The target is the bacterial small ribosomal subunit protein bS20.

Target sequence: MPLHGSAAKRHRQSEKRRLRNKMVKTRVRSSTRRFLEFVDEKAGEEAQNQYREVSSLLDRAVSKGVLHKNTAARKKRRLHKMLVSLR

Starting nanobody, numbered sequentially along the chain like the target: QVQLVESGGGSVQAGGSLRLSCAASGSISSDYAMAWFRQAPGKGREGVAVIDGGTGYADAVKGRFTISQDNAKNTLYLQMNSLKPEDTAMYYCAAVDAMFGGGGSLNRLLFDYWGQGTQVTVSS

Here is the predicted structure of the unmutated complex.
């Protein structure tokens, strides 16, 4: 038997949060993938612009509790090293 | 955090085959993008194959090597056929959180976790 109406509301809100978190993760992956494509093509200007987008998405993921702060910082540093290697 | 241990390396004559395995300490199903890298003496570590939603291969190994994984066993594999002396290298298993995977990239800087490596030697 379904629970009282307030239990149904909590379920809907939980599903919205789960979907939002999934969308945040998907954007980070897609942006990172695009960055790596630019690095592989040695497209330095495009890679630099894409790095800014990835960095922003990582910061937002941390703010939303989707990603740990230290994990994001480590990843930003590693991706930045790829930019440096193109120069 | 995942720990990775490679096995299956050895010596083989050109034209032969080897199958490398990489045992992972944690679940590797949807949690990680997984790859094989190799490093020949005096050279940089280069990407060989990656599983990142799909599969990707370095040009030098396409058609000869096959990457796969068995999620029930938390094990990554590299089937290496038609081996050449140029394939001689230390082979490394690598992983990164799936959130950071992208585009089938073989760039070593993407990957955060690494095994100790297993030696493959192909003699003529």

Nothing here is measured: all structures and effects on binding are computed predictions.

## Variant 1

G53S with F100S gives a predicted loss in complex formation. In the parent sequence, Gly53 in CDR2 has no stable contact, whereas Phe100 in CDR3 lies against target Val28, Leu58, Leu67, Thr71 and Lys75. The variant cannot be placed with confidence. Removing the ring from this largely hydrophobic patch is a plausible cause, but the edits are not separated, and neither is kept.

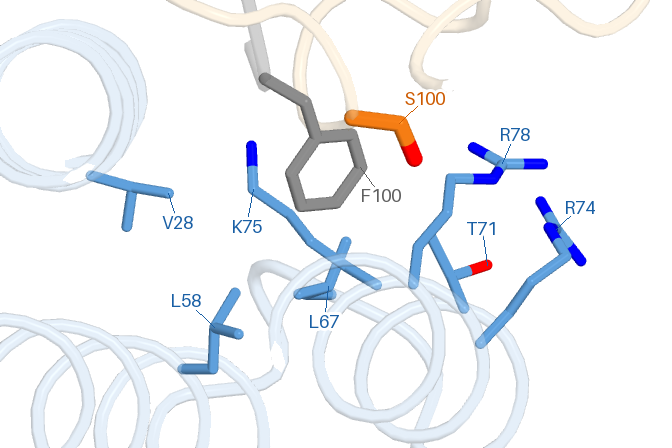
F100S with target Val28, Leu58, Leu67, Thr71 and Lys75, showing the old side chain in gray, the new one in orange and target residues in blue. The close-ups each come from a single predicted structure, whose polar contacts are dashed; some don't hold up in repeat predictions, and the text doesn't count them.

## Variant 2

D112N is predicted to underperform the parent sequence. Asp112 in CDR3 forms salt bridges with target Lys75 and Arg78, and its neutral amide counterpart yields no reliable pose. A similar shape without the charge appears insufficient, so Asp112 stays.

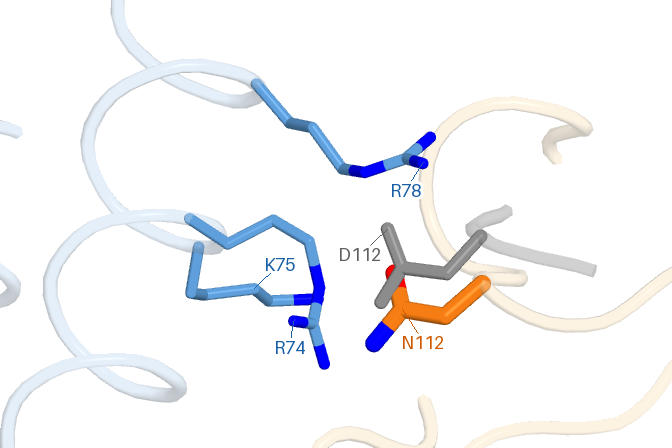
D112N with target Arg74, Lys75 and Arg78.

## Variant 3

G56K appears to boost binding in the model. Neither glycine nor lysine at this CDR2 position holds a steady contact with the target, so the contacts do not explain the gain. Lys56 enters the parent sequence.

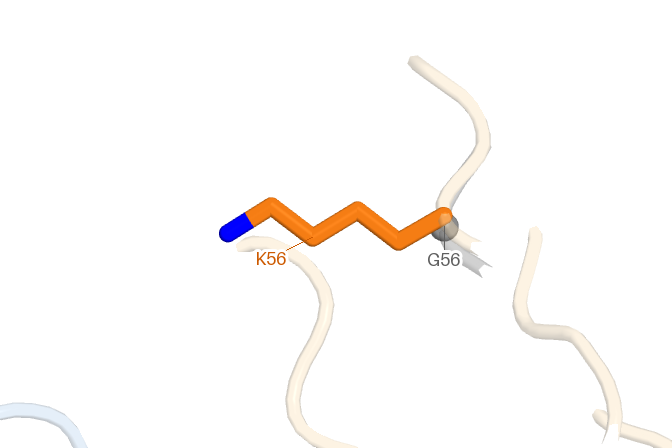
G56K, with no target residue near enough to draw.

## Variant 4

D112Q probably impairs recognition severely, according to the model. Asp112 now pairs with target Arg74, Lys75 and Arg78, while glutamine only rests against the arginines. The backbone hydrogen bond to target Lys75 also passes from binder Leu110 to Phe100. Again an amide seems a poor replacement for the charge, and the edit is dropped.

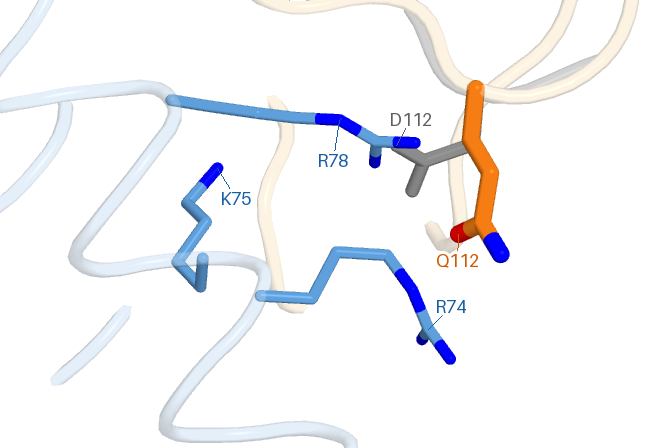
D112Q with target Arg74, Lys75 and Arg78.

## Variant 5

G102H brings a predicted loss in binding. Gly102 in CDR3 only grazes target Arg33 and Leu36, whereas histidine sits against Arg33. The added contact does not pay off, perhaps because the loop needs glycine's flexibility. Gly102 stays.

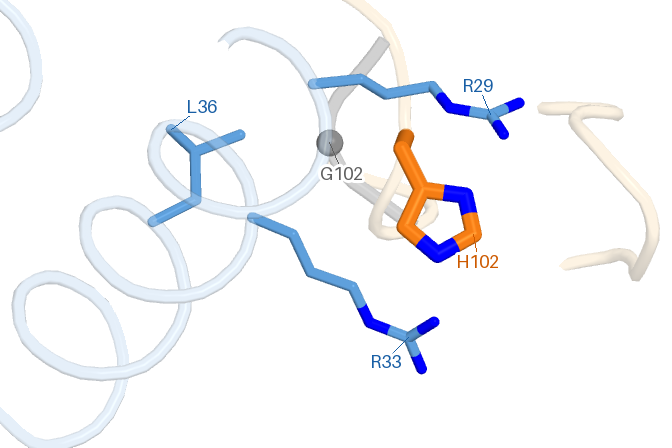
G102H with target Arg29, Arg33 and Leu36.

## Variant 6

F100E with L109Y, both in CDR3, falls far below the parent sequence in the predictions. Glu100 forms salt bridges with target Arg74 and Arg78 but gives up the ring's contacts with Val28, Leu58 and Leu67. Leu109 lies against target Lys81 and Met82 and makes a backbone hydrogen bond to Arg78; tyrosine merely brushes Arg78 and Met82.

The pose shifts, backbone hydrogen bonds rearrange, and binder Asn107 leaves target Met82. The new charge pairs seem not to offset the lost hydrophobic packing, although neither edit can be blamed alone. Both are discarded.

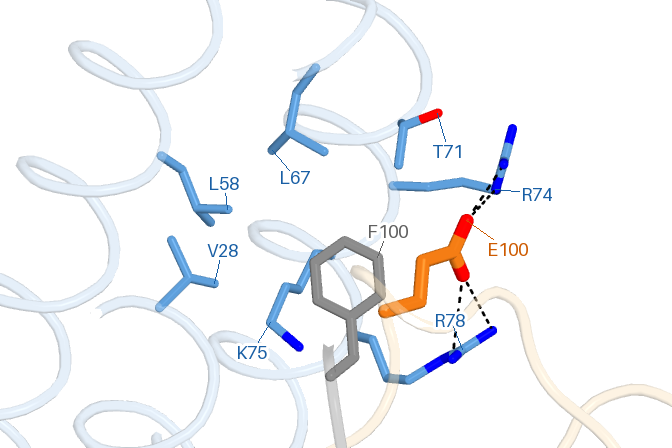
F100E with target Val28, Leu58, Leu67, Arg74 and Arg78.

## Variant 7

L109I appears to compromise modelled binding. Isoleucine keeps the backbone hydrogen bond to target Arg78 and the contact with Met82, but leans on Arg78 in place of Lys81. Since the two side chains are similarly hydrophobic, shape probably matters here. Leu109 is retained.

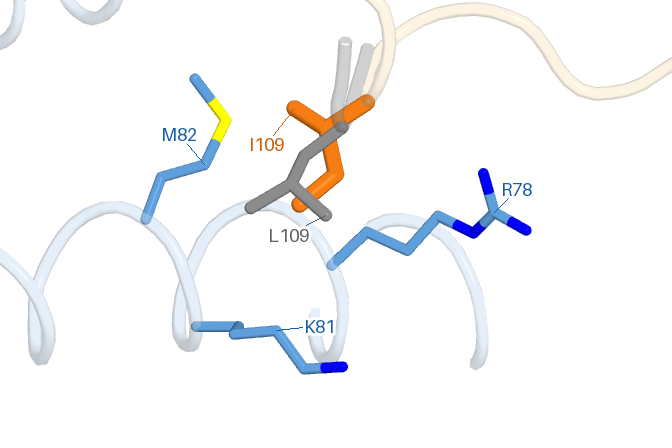
L109I with target Arg78, Lys81 and Met82.

## Variant 8

Per the model, M99E probably impairs recognition heavily. Met99 in CDR3 nestles against target Lys25, Val28 and Leu67, and glutamate leaves the pose uncertain. Despite the nearby lysine, a carboxylate is likely costly to bury beside valine and leucine. Met99 stays.

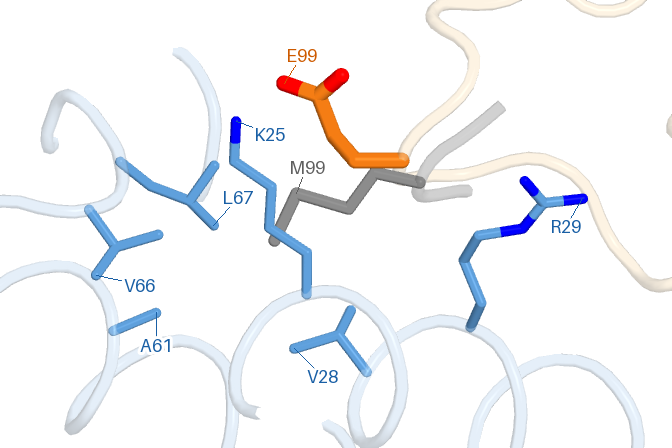
M99E with target Lys25, Val28, Arg29 and Leu67.

## Variant 9

A98Y with F100Y produces a large predicted loss. Ala98 in CDR3 scarcely reaches target Arg29, whereas Tyr98 lies against it and hydrogen-bonds to it. Tyr100 keeps most of the phenylalanine contacts but loses target Val28, and the backbone hydrogen bond to Lys75 moves to it from binder Leu110. A hydroxyl may suit the hydrophobic patch poorly, or Tyr98 may crowd the loop. Neither edit is kept.

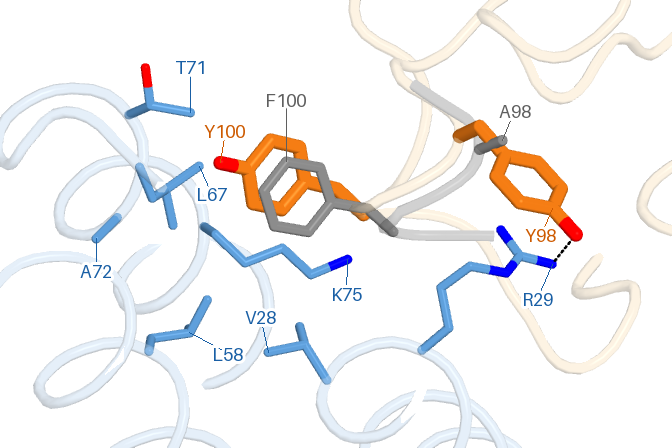
A98Y and F100Y with target Val28, Arg29, Leu58, Leu67 and Lys75.

## Variant 10

F111Y is predicted to outperform the parent sequence. Both residues at this CDR3 position make the same backbone hydrogen bond to target Arg78, so no new contact accounts for the hydroxyl's benefit. Tyr111 is carried forward alongside Lys56.

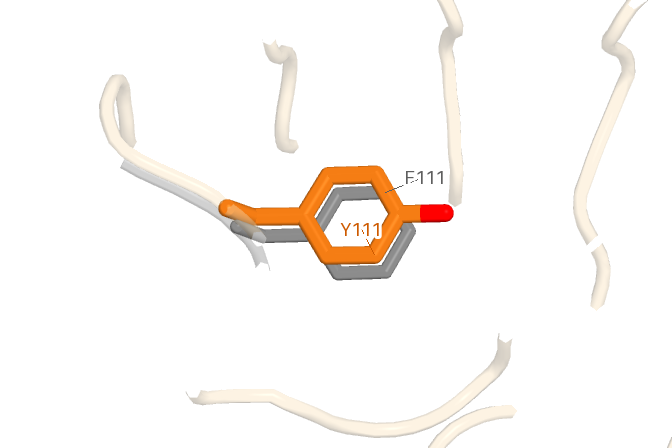
F111Y, with no target residue within drawing range.

## Variant 11

G102D appears to compromise binding sharply in the model. Aspartate adds a salt bridge to target Arg33, but binder Met99 loses a backbone hydrogen bond with Arg29, and binder Asp112 loses its salt bridge to Arg74. Together with the histidine result, this suggests that a side chain here disturbs the loop. Gly102 remains.

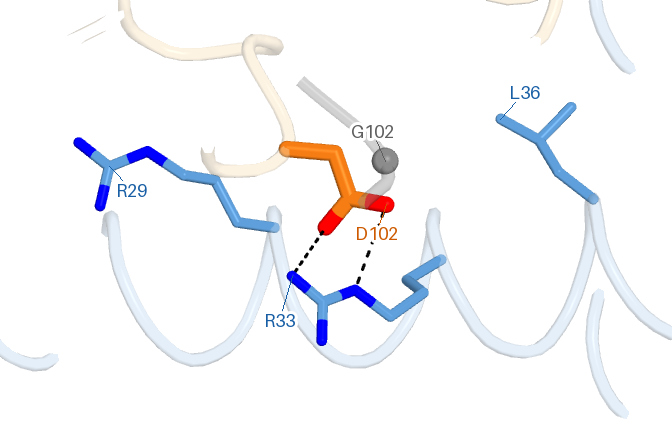
G102D with target Arg29, Arg33 and Leu36.

## Variant 12

K56A with D112Y is expected to impair recognition greatly. Lys56 by now lightly touches target Asp40, which alanine does not. Tyr112 rests on target Arg74 and Arg78 without the former salt bridges. Binder Phe100 loses target Leu58 while taking over the Lys75 hydrogen bond from Leu110, and Met99 loses its backbone bond with target Arg29. Either edit could contribute, and both are dropped.

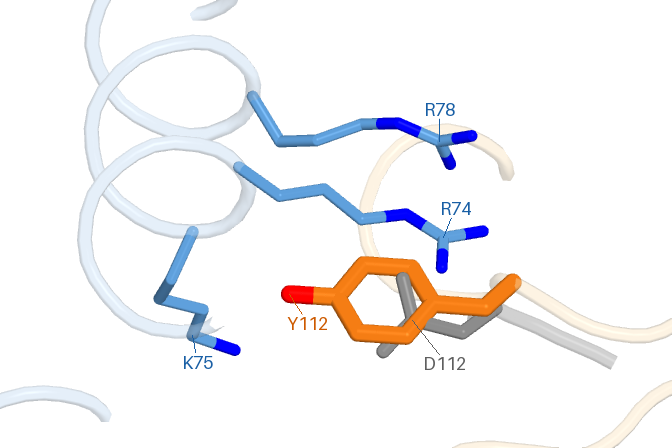
D112Y with target Arg74, Lys75 and Arg78.

## Variant 13

R108W with D112F gives a predicted gain in complex formation. Position 108 in CDR3 has no lasting target contact before or after. Phe112 trades the salt bridges for packing against target Arg74, Lys75 and Arg78, plus a backbone hydrogen bond to Arg74. Binder Asp52 gains a backbone hydrogen bond to target Arg29, and the bond to Lys75 moves from binder Leu110 to Phe100.

Arginine and lysine have long aliphatic stems that can support a ring. Unlike glutamine and tyrosine, phenylalanine also engages Lys75, which may matter, though Trp108 could share the credit. Both edits join the parent sequence.

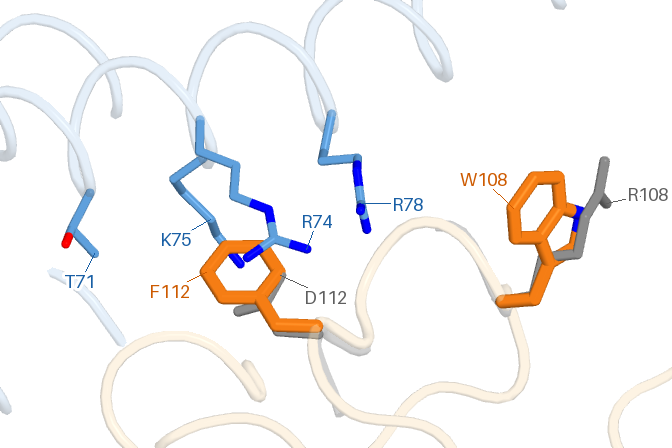
R108W and D112F with target Thr71, Arg74, Lys75 and Arg78.

## Variant 14

Y111F with F112D is predicted to perform far worse than the parent sequence. Position 111 keeps its backbone hydrogen bond to target Arg78, and Asp112 restores the salt bridges. However, binder Asp52 loses its backbone bond to target Arg29, and binder Leu110 leaves Met82 while reclaiming the Lys75 bond from Phe100. Trp108 evidently cannot sustain the gains alone, but the two reversions are not separated. Tyr111 and Phe112 stay.

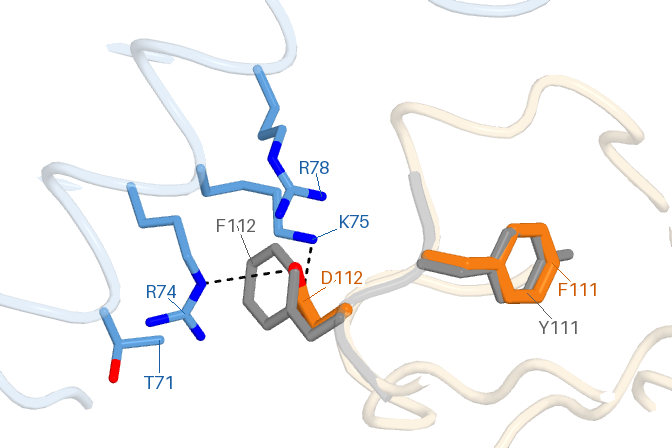
Y111F and F112D with target Thr71, Arg74, Lys75 and Arg78.

## Variant 15

S105M appears to weaken predicted binding. Ser105 in CDR3 just reaches target Leu36, whereas methionine finds no stable contact, and binder Asp52 loses its backbone hydrogen bond to target Arg29. The longer side chain seems to add bulk without finding a partner, so Ser105 remains.

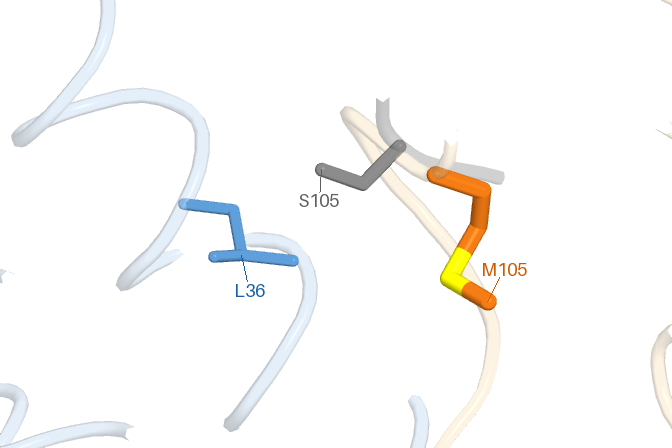
S105M with target Leu36.

## Variant 16

G103W with L109E probably impairs recognition severely, per the model. Gly103 in CDR3 only skims target Arg29, while Leu109 covers Lys81 and Met82. The variant has no dependable pose. Tryptophan may strain the glycine-rich loop, and glutamate removes a hydrophobic contact, but their effects cannot be told apart. Neither is kept.

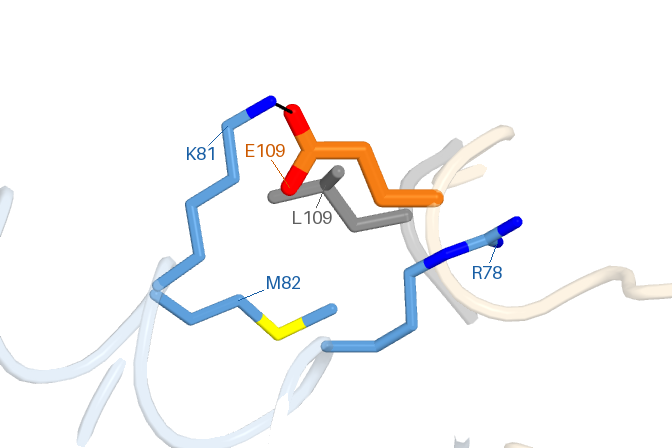
L109E with target Arg78, Lys81 and Met82.

## Resulting design

Variant 13 is the best overall, carrying G56K, R108W, F111Y and D112F. Its interface is modelled with confidence, and its predicted binding is far better than that of the starting nanobody.

Final sequence: QVQLVESGGGSVQAGGSLRLSCAASGSISSDYAMAWFRQAPGKGREGVAVIDGGTKYADAVKGRFTISQDNAKNTLYLQMNSLKPEDTAMYYCAAVDAMFGGGGSLNWLLYFYWGQGTQVTVSS

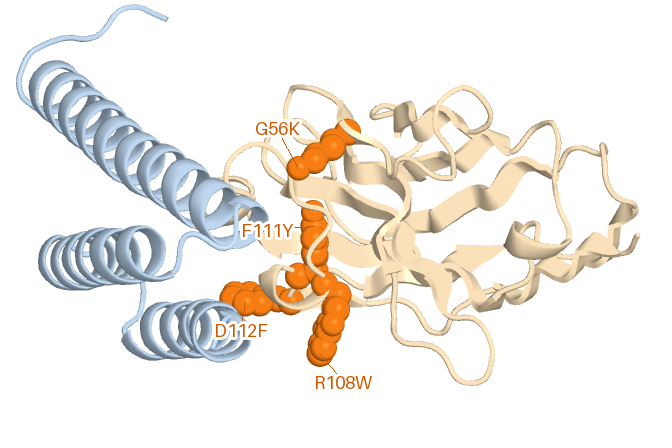
The whole final complex, with the target in pale blue, the binder in pale orange and side chains that differ from the start as orange spheres.

## What the predictions favor

On this basic, helical target, the predictions favor a largely hydrophobic CDR3. Binder Met99 covers target Lys25, Val28 and Leu67, and Phe100 covers Leu58, Leu67, Thr71 and Lys75. Binder Asn107, Leu109 and Leu110 gather around target Met82, with Leu109 preferred over isoleucine and Leu110 also reaching Leu36. Binder Asp52 supplies a salt bridge to target Arg29, and backbone hydrogen bonds engage Arg29, Arg74, Lys75 and Arg78.

At binder position 112, facing target Arg74, Lys75 and Arg78, the favored residue is phenylalanine, in the company of Trp108 and Tyr111; aspartate fares better than either amide. Lys56 and Tyr111 help without a clear explanation from their contacts.

The predictions discourage adding acidic residues simply because the target is basic: every variant introducing one does much worse, even when salt bridges form. They also argue against polar replacements at binder positions 99 and 100, and against enlarging Gly102 or Ser105.